# Fitting a minibinder to a MarR-type helical surface

How can a small protein cover exposed hydrocarbon while satisfying the hydroxyls, backbone groups and charges scattered through it? That is the problem posed by this site on an HTH marR-type domain-containing protein from Erysipelothrix. Burying nonpolar surface is generally favorable, but polar groups stripped of water need new partners.

Target sequence: MDRKIGYEIREFQQLLNRRIEAQREASEVSLTHTQTRIVLFISKQKGPVFQRDIEKELSVRRSTATEMLNVLERDSIIERKRVDFDARLKEVVLTEKAKSFITAMKKDIQGTEALLRKNVDPNDLDVFFNVLDQIRENLR

Starting minibinder, 64 residues: MSIAELYYEAKELLKEGRINEFFFTFDEYIEALKEAGLDELYKEAKRPFFFYAYFFLQKYLFSQ

Computed backbone of the complex, before any changes:
Amino acid sequence: MDRKIGYEIREFQQLLNRRIEAQREASEVSLTHTQTRIVLFISKQKGPVFQRDIEKELSVRRSTATEMLNVLERDSIIERKRVDFDARLKEVVLTEKAKSFITAMKKDIQGTEALLRKNVDPNDLDVFFNVLDQIRENLR
Amino acid sequence: MSIAELYYEAKELLKEGRINEFFFTFDEYIEALKEAGLDELYKEAKRPFFFYAYFFLQKYLFSQ
Repeated sequence: MDRKIGYEIREFQQLLNRRIEAQREASEVSLTHTQTRIVLFISKQKGPVFQRDIEKELSVRRSTATEMLNVLERDSIIERKRVDFDARLKEVVLTEKAKSFITAMKKDIQGTEALLRKNVDPNDLDVFFNVLDQIRENLR
Repeated sequence: MSIAELYYEAKELLKEGRINEFFFTFDEYIEALKEAGLDELYKEAKRPFFFYAYFFLQKYLFSQ
């Protein structure tokens, strides 16, 4: 029976998704995608982060950002701290729980990529990506 | 907003390329299904959504 590209990709996606689900189920912290984006955004900033920065990053209304931050604070993912230069502003800061979540998530994502590449000749992998590029282009 | 309205709103946001708003609205849809006890719809919706979301997080986390 002749192998079909679409069938092979579907089977690969099912296997990959099963691994991603297992990693998610093993996680001690359960965040929505949007909550995860907030946590990652804060972690990438070099200076203090305020609610308005999150509003702009996610393009959400103030009331929506307030609700999301309230849930994250309730669940001990963030803390809000008063800053010295403006008593009305509170800095949004990640807890150790949130930092551990980020570390575990990075490890899981990097570990999955390493697993996919295991025992694959780098030159063969380059050819594979070139083939995928052509197939993608054929679908355009 | 009802469960059905969340679904259709998210669908329109994705069609319009408003990705952050799509994820926010679809997160709400998933949580609404869970809270309503619609277990089969919840399971069917979350699997492809989390798979799709994974690659956006990977890109965000590791892209330059």

All structures and binding outcomes here come from computation rather than experiment. Each round makes substitutions in the template, meaning the best binder design so far.

## Round 1: F51I

What happens when isoleucine replaces F51 in the binder's third helix? The substitution is predicted to be deleterious. Phenylalanine lies across target Q13, L16, N17 and I20, whereas isoleucine keeps only N17. The shorter, branched side chain probably lacks the reach.

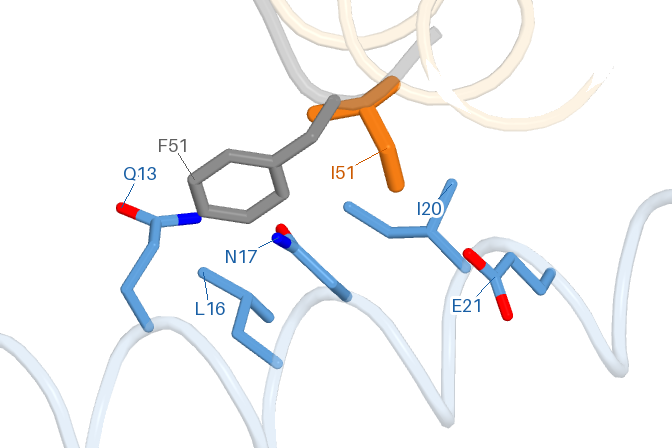
F51I, with the old side chain gray, the new one orange, and target Q13, L16, N17, I20 and E21 blue. Dashes in these pictures mark polar contacts in a single prediction; the text counts only contacts that most of the models share.

## Round 2: L61F

How does phenylalanine fare at position 61, near that helix's end? This design is expected to be a much weaker binder. Leucine rests against target L40 and K106, but with phenylalanine the binder cannot be placed reliably. Crowding is a possible cause, though there are no contacts to confirm it.

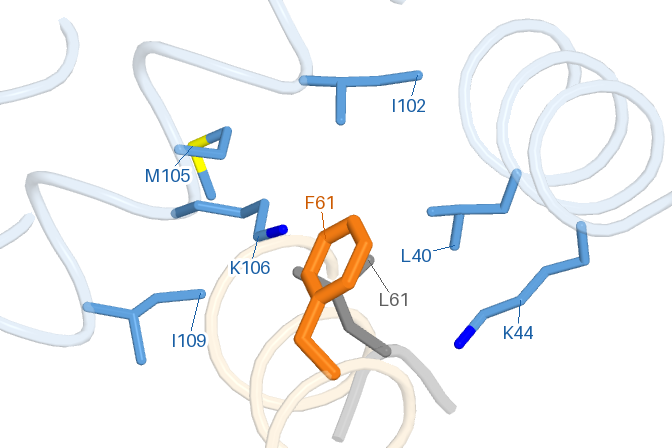
L61F beside target L40, M105 and K106.

## Round 3: F50I

And isoleucine in place of F50? We should expect a weaker binder. The ring leans on target R24, while isoleucine only grazes I20 and R24. A broad aromatic face plausibly suits arginine's long, flat-tipped side chain better.

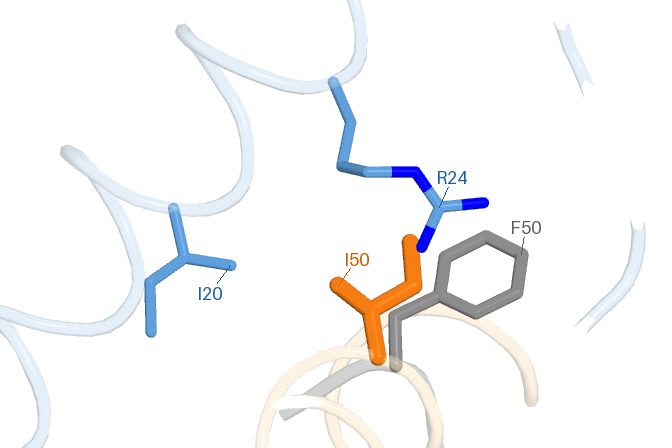
F50I with target I20 and R24.

## Round 4: L61H

What does histidine do in place of L61? It is predicted to be strongly deleterious. The leucine contacts with target L40 and K106 again give way to an uncertain complex. Both rings fare badly, suggesting a preference for leucine's aliphatic shape.

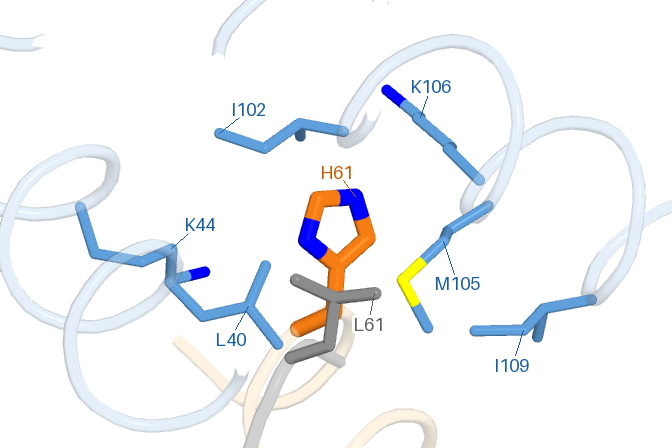
L61H beside target L40, M105 and K106.

## Round 5: D27E, A53Q and L57M

Suppose we lengthen three side chains, with D27E in the second helix and A53Q and L57M in the third? The combination is predicted to be beneficial and becomes the template.

E27 keeps aspartate's hydrogen bonds to target H33 and T34 and adds one to T32. Where alanine touched target H33, Q53 hydrogen-bonds to T36 and the L31 backbone and meets F101. M57 retains target T36 but trades H33 and R37 for the nonpolar L40, F101 and M105. Each change looks chemically well matched, but this round cannot divide the credit.

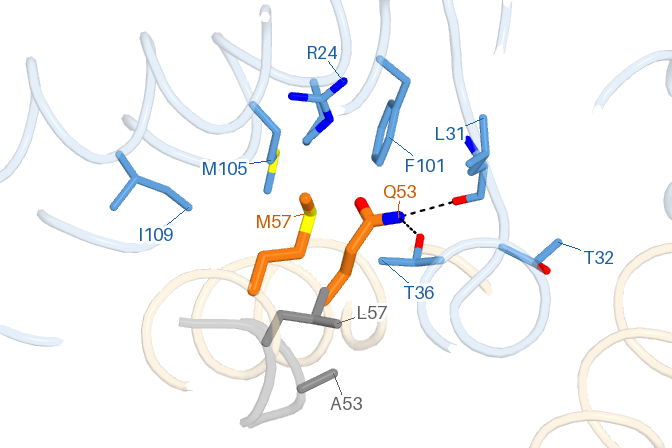
L57M and A53Q among target L31, T36, F101 and M105.

## Round 6: E28K

What follows from reversing a second-helix charge with E28K? The result is expected to be a stronger binder, and K28 joins the template. Glutamate sat near the likewise negative target E67, and lysine forms a salt bridge with it. Turning repulsion into attraction probably explains the gain, perhaps helped by a new bridge from binder E31 to target R74.

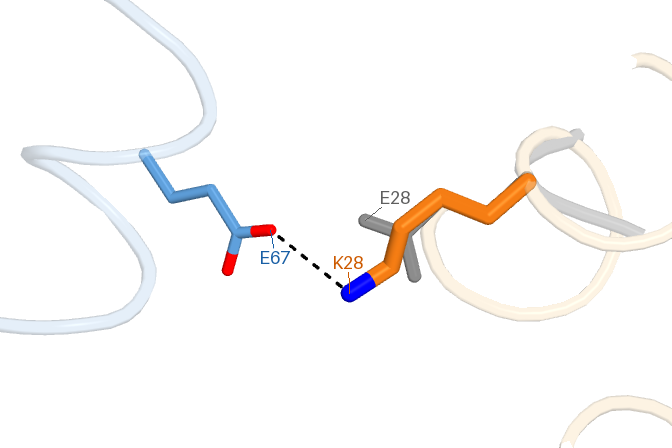
E28K with target E67.

## Round 7: N20L

Can leucine stand in for the similarly sized N20 of the second helix? The prediction is strongly deleterious. Asparagine hydrogen-bonds to target R37 and the L58 backbone. Leucine touches both residues but cannot make those bonds, likely leaving polar groups covered and unsatisfied.

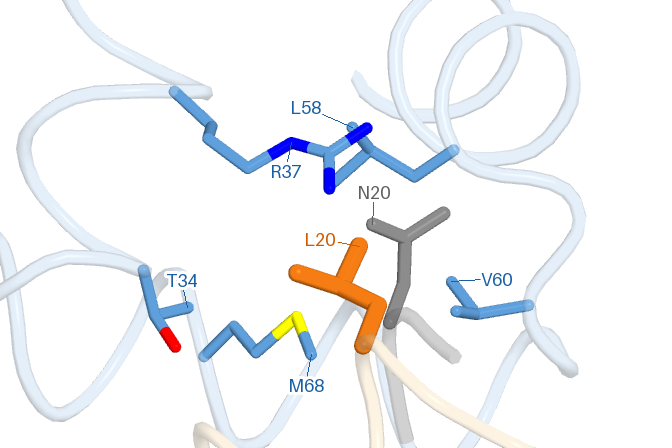
N20L near target R37, L58 and V60.

## Round 8: F23Y

Does the hydroxyl added by F23Y matter? It is predicted to be neutral, so the template stays. Either ring rests against target H33, and a new hydrogen bond elsewhere, from binder E21 to target T64, brings no evident advantage.

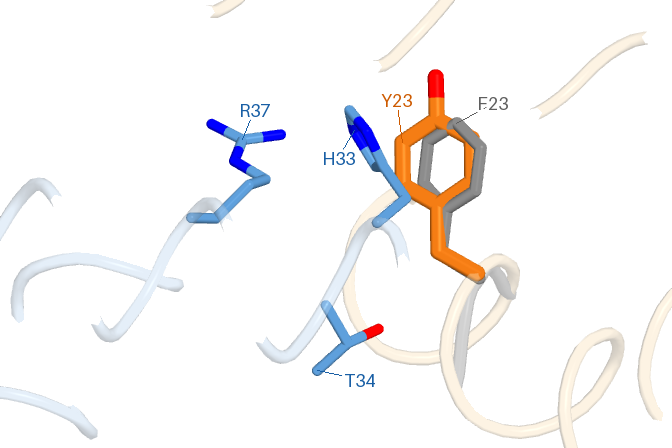
F23Y near target H33, T34 and R37.

## Round 9: E27D

What if E27 alone returns to aspartate? A weaker binder is expected. Aspartate still hydrogen-bonds to target T32 and T34 but loses the backbone bonds to H33 and T34. This isolates part of round 5: in the current template, glutamate's extra methylene seems to help its carboxylate reach the backbone.

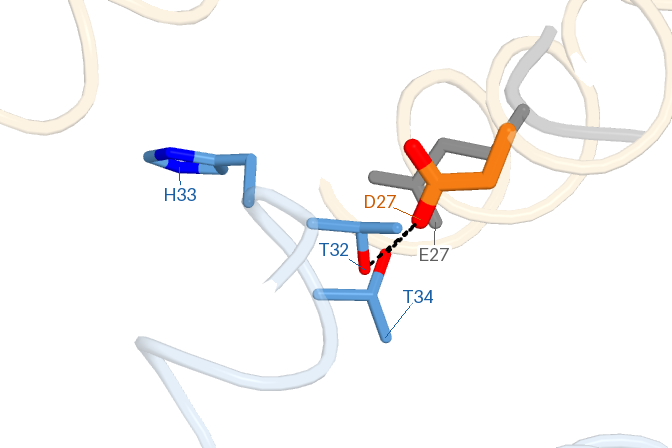
E27D with target T32, H33 and T34.

## Round 10: F23Y, F49M and F55K

How do F23Y, F49M and F55K behave together? The set is predicted to be neutral and is not kept. Y23 and M49 preserve contact with target H33, while K55 gives up L16 and I20 without finding a steady partner. F55 may be dispensable, unless the other changes mask its loss.

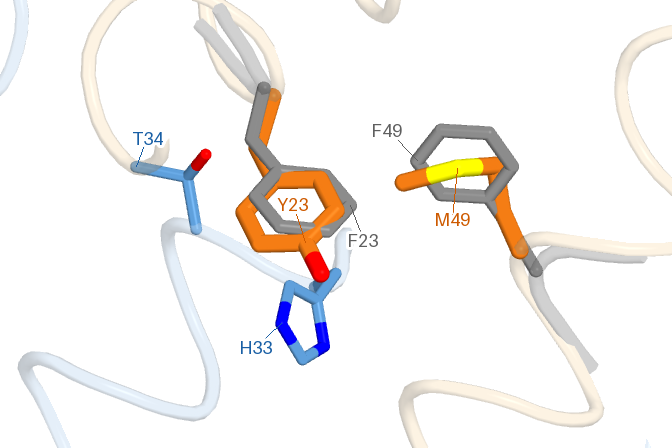
F23Y and F49M near target H33 and T34.

## Round 11: F24Y

What about a hydroxyl on another second-helix ring, through F24Y? This substitution is predicted to be deleterious. Phenylalanine sits among target T34, E67, M68 and V71. Tyrosine gains hydrogen bonds to E67 and, through its own backbone, T34, but trades V71 for T64, and binder E31 loses its bridge to target R74. The new bonds apparently do not repay the rearrangement.

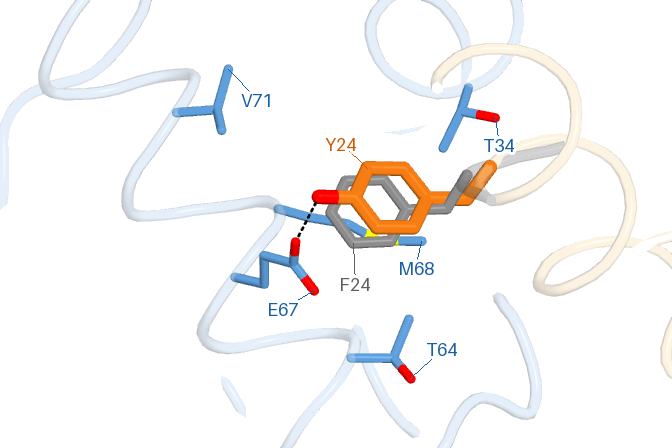
F24Y among target T34, T64, E67, M68 and V71.

## Round 12: N20S, E27F and R47H

Where do N20S, E27F and R47H take the design? It is expected to be a far weaker binder, with no dependable placement on the target. In the template, N20 and E27 supply hydrogen bonds and R47 meets target E21. Removing the carboxylate at 27 is a reasonable suspect, but the effects cannot be separated.

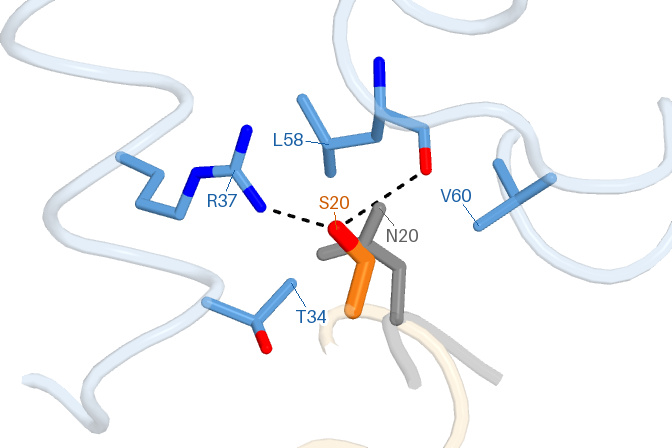
N20S near target R37, L58 and V60.

## Round 13: Q53F, Y54F and F62Y

What comes of Q53F, Y54F and F62Y in the third helix? Together they are predicted to be highly deleterious. F53 touches target R24, T32, H33 and T36 but forfeits glutamine's hydrogen bonds. F54 loses target M105, and Y62 leaves K106 and only brushes I109 and Q110. Any of these losses could contribute.

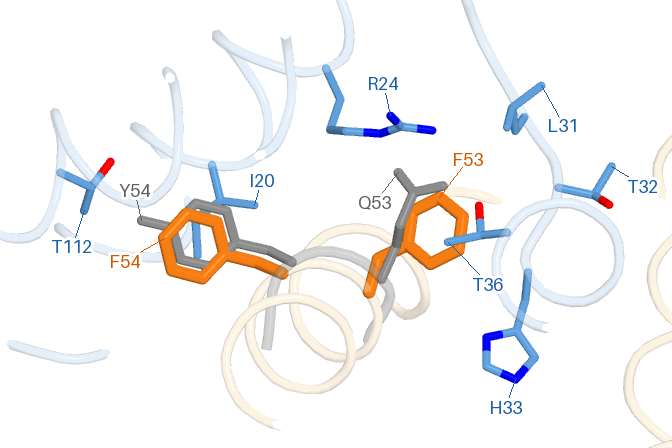
Y54F and Q53F among target I20, R24, L31, T36 and T112.

## Round 14: N20D, E27D and Q53M

How does the interface respond to N20D, E27D and Q53M? The design is expected to be a weaker binder. D20 forms a salt bridge with target R37 but drops the bond to the L58 backbone. D27 loses the target's H33 backbone, and M53 touches H33 and T36 without hydrogen bonding. Since E27D is unfavorable alone, the effects of the other two remain unclear.

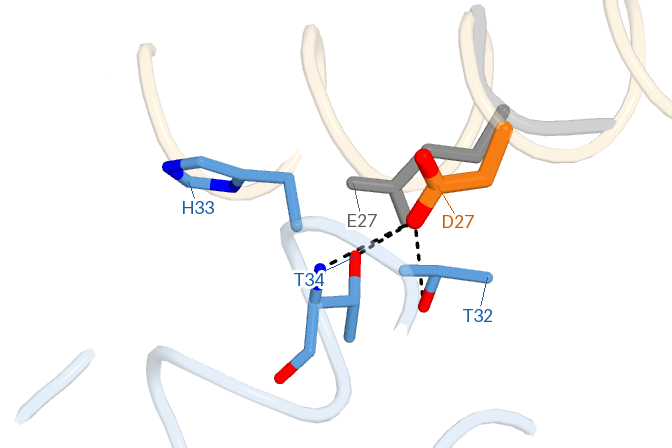
E27D beside target T32, H33 and T34.

## Round 15: F51M

Does methionine in place of F51 make a difference? The prediction is neutral, and the template keeps phenylalanine. Methionine holds the ring's contacts with target N17 and I20 and adds E21. Its long, flexible chain seems to offer the reach that isoleucine lacks.

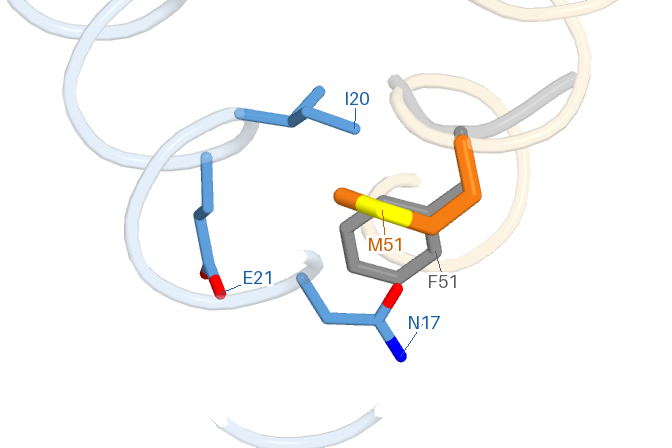
F51M with target N17, I20 and E21.

## Round 16: F23R

What does a positive charge, introduced by F23R, do? It is predicted to be deleterious. Arginine still touches target H33 but comes close to R37, so repulsion is a likely cause. The bridge from binder E31 to target R74 also disappears.

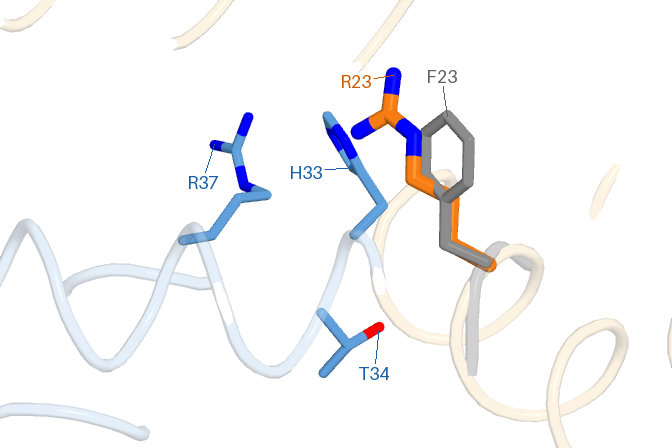
F23R near target H33, T34 and R37.

## Round 17: F49V

What if F49, in the third helix, shrinks to valine? This design is expected to be a stronger binder and becomes the template. Valine scarcely reaches target H33, which the ring contacted. Meanwhile binder Q53 gains contact with H33 and hydrogen bonds to target R24 and the T32 backbone. Less bulk may let glutamine settle better, outweighing losses that include the bond from binder N20 to target R37.

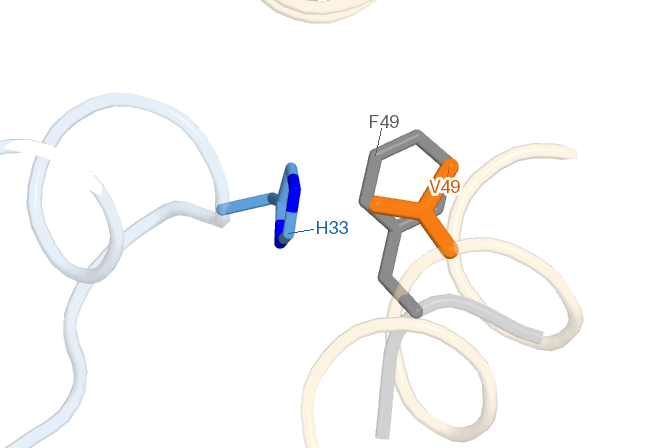
F49V with target H33.

## Round 18: Q58L

How does leucine compare with glutamine at binder position 58? Q58L is predicted to be neutral and is not carried forward. Both side chains touch target I109, and binder Q53 loses its bond to the target's T32 backbone. Extra hydrophobicity seems to buy little here.

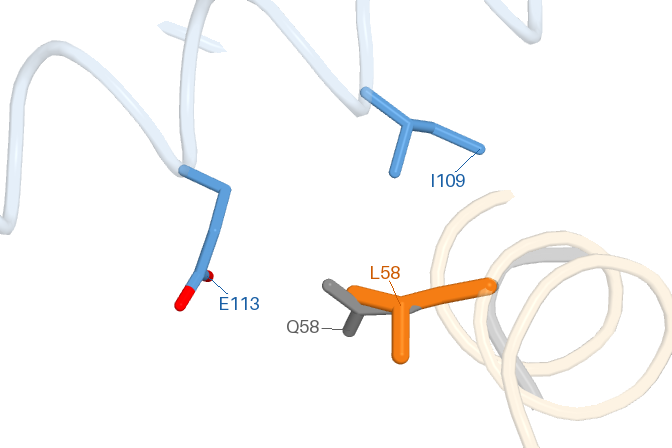
Q58L near target I109 and E113.

## The resulting design

The best design is the template from round 17, carrying D27E, E28K, F49V, A53Q and L57M. It is expected to be a much stronger binder than the start, and its interface is modelled with confidence.

Final sequence: MSIAELYYEAKELLKEGRINEFFFTFEKYIEALKEAGLDELYKEAKRPVFFYQYFFMQKYLFSQ

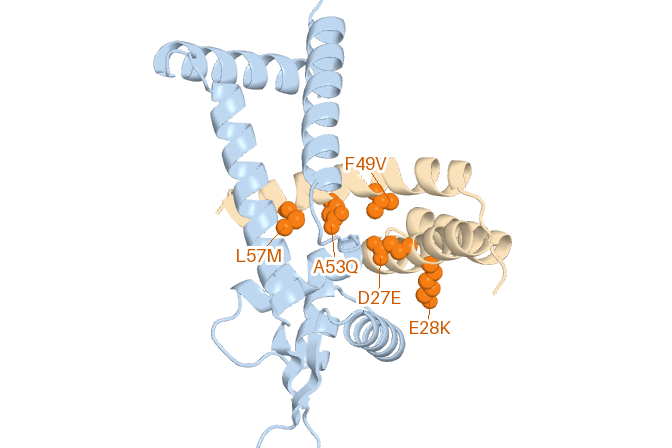
The final complex, with the target pale blue, the binder pale orange and side chains that differ from the start as orange spheres.

## What does this target want?

The predictions favor polar binder side chains that reach the target's backbone: glutamate at 27 for H33 and T34, asparagine at 20 for L58 and, though never tested alone, glutamine at 53 for L31 and T32. They also favor lysine at 28, opposite target E67.

Around these, they favor well-fitted nonpolar groups: leucine at 61, phenylalanine at 24 and 50, phenylalanine or methionine at 51, a small valine at 49, and perhaps methionine at 57, facing target L40, F101 and M105.

They disfavor rings at 61, isoleucine at 50 or 51, leucine at 20, aspartate at 27, tyrosine at 24 and arginine at 23, next to target R37.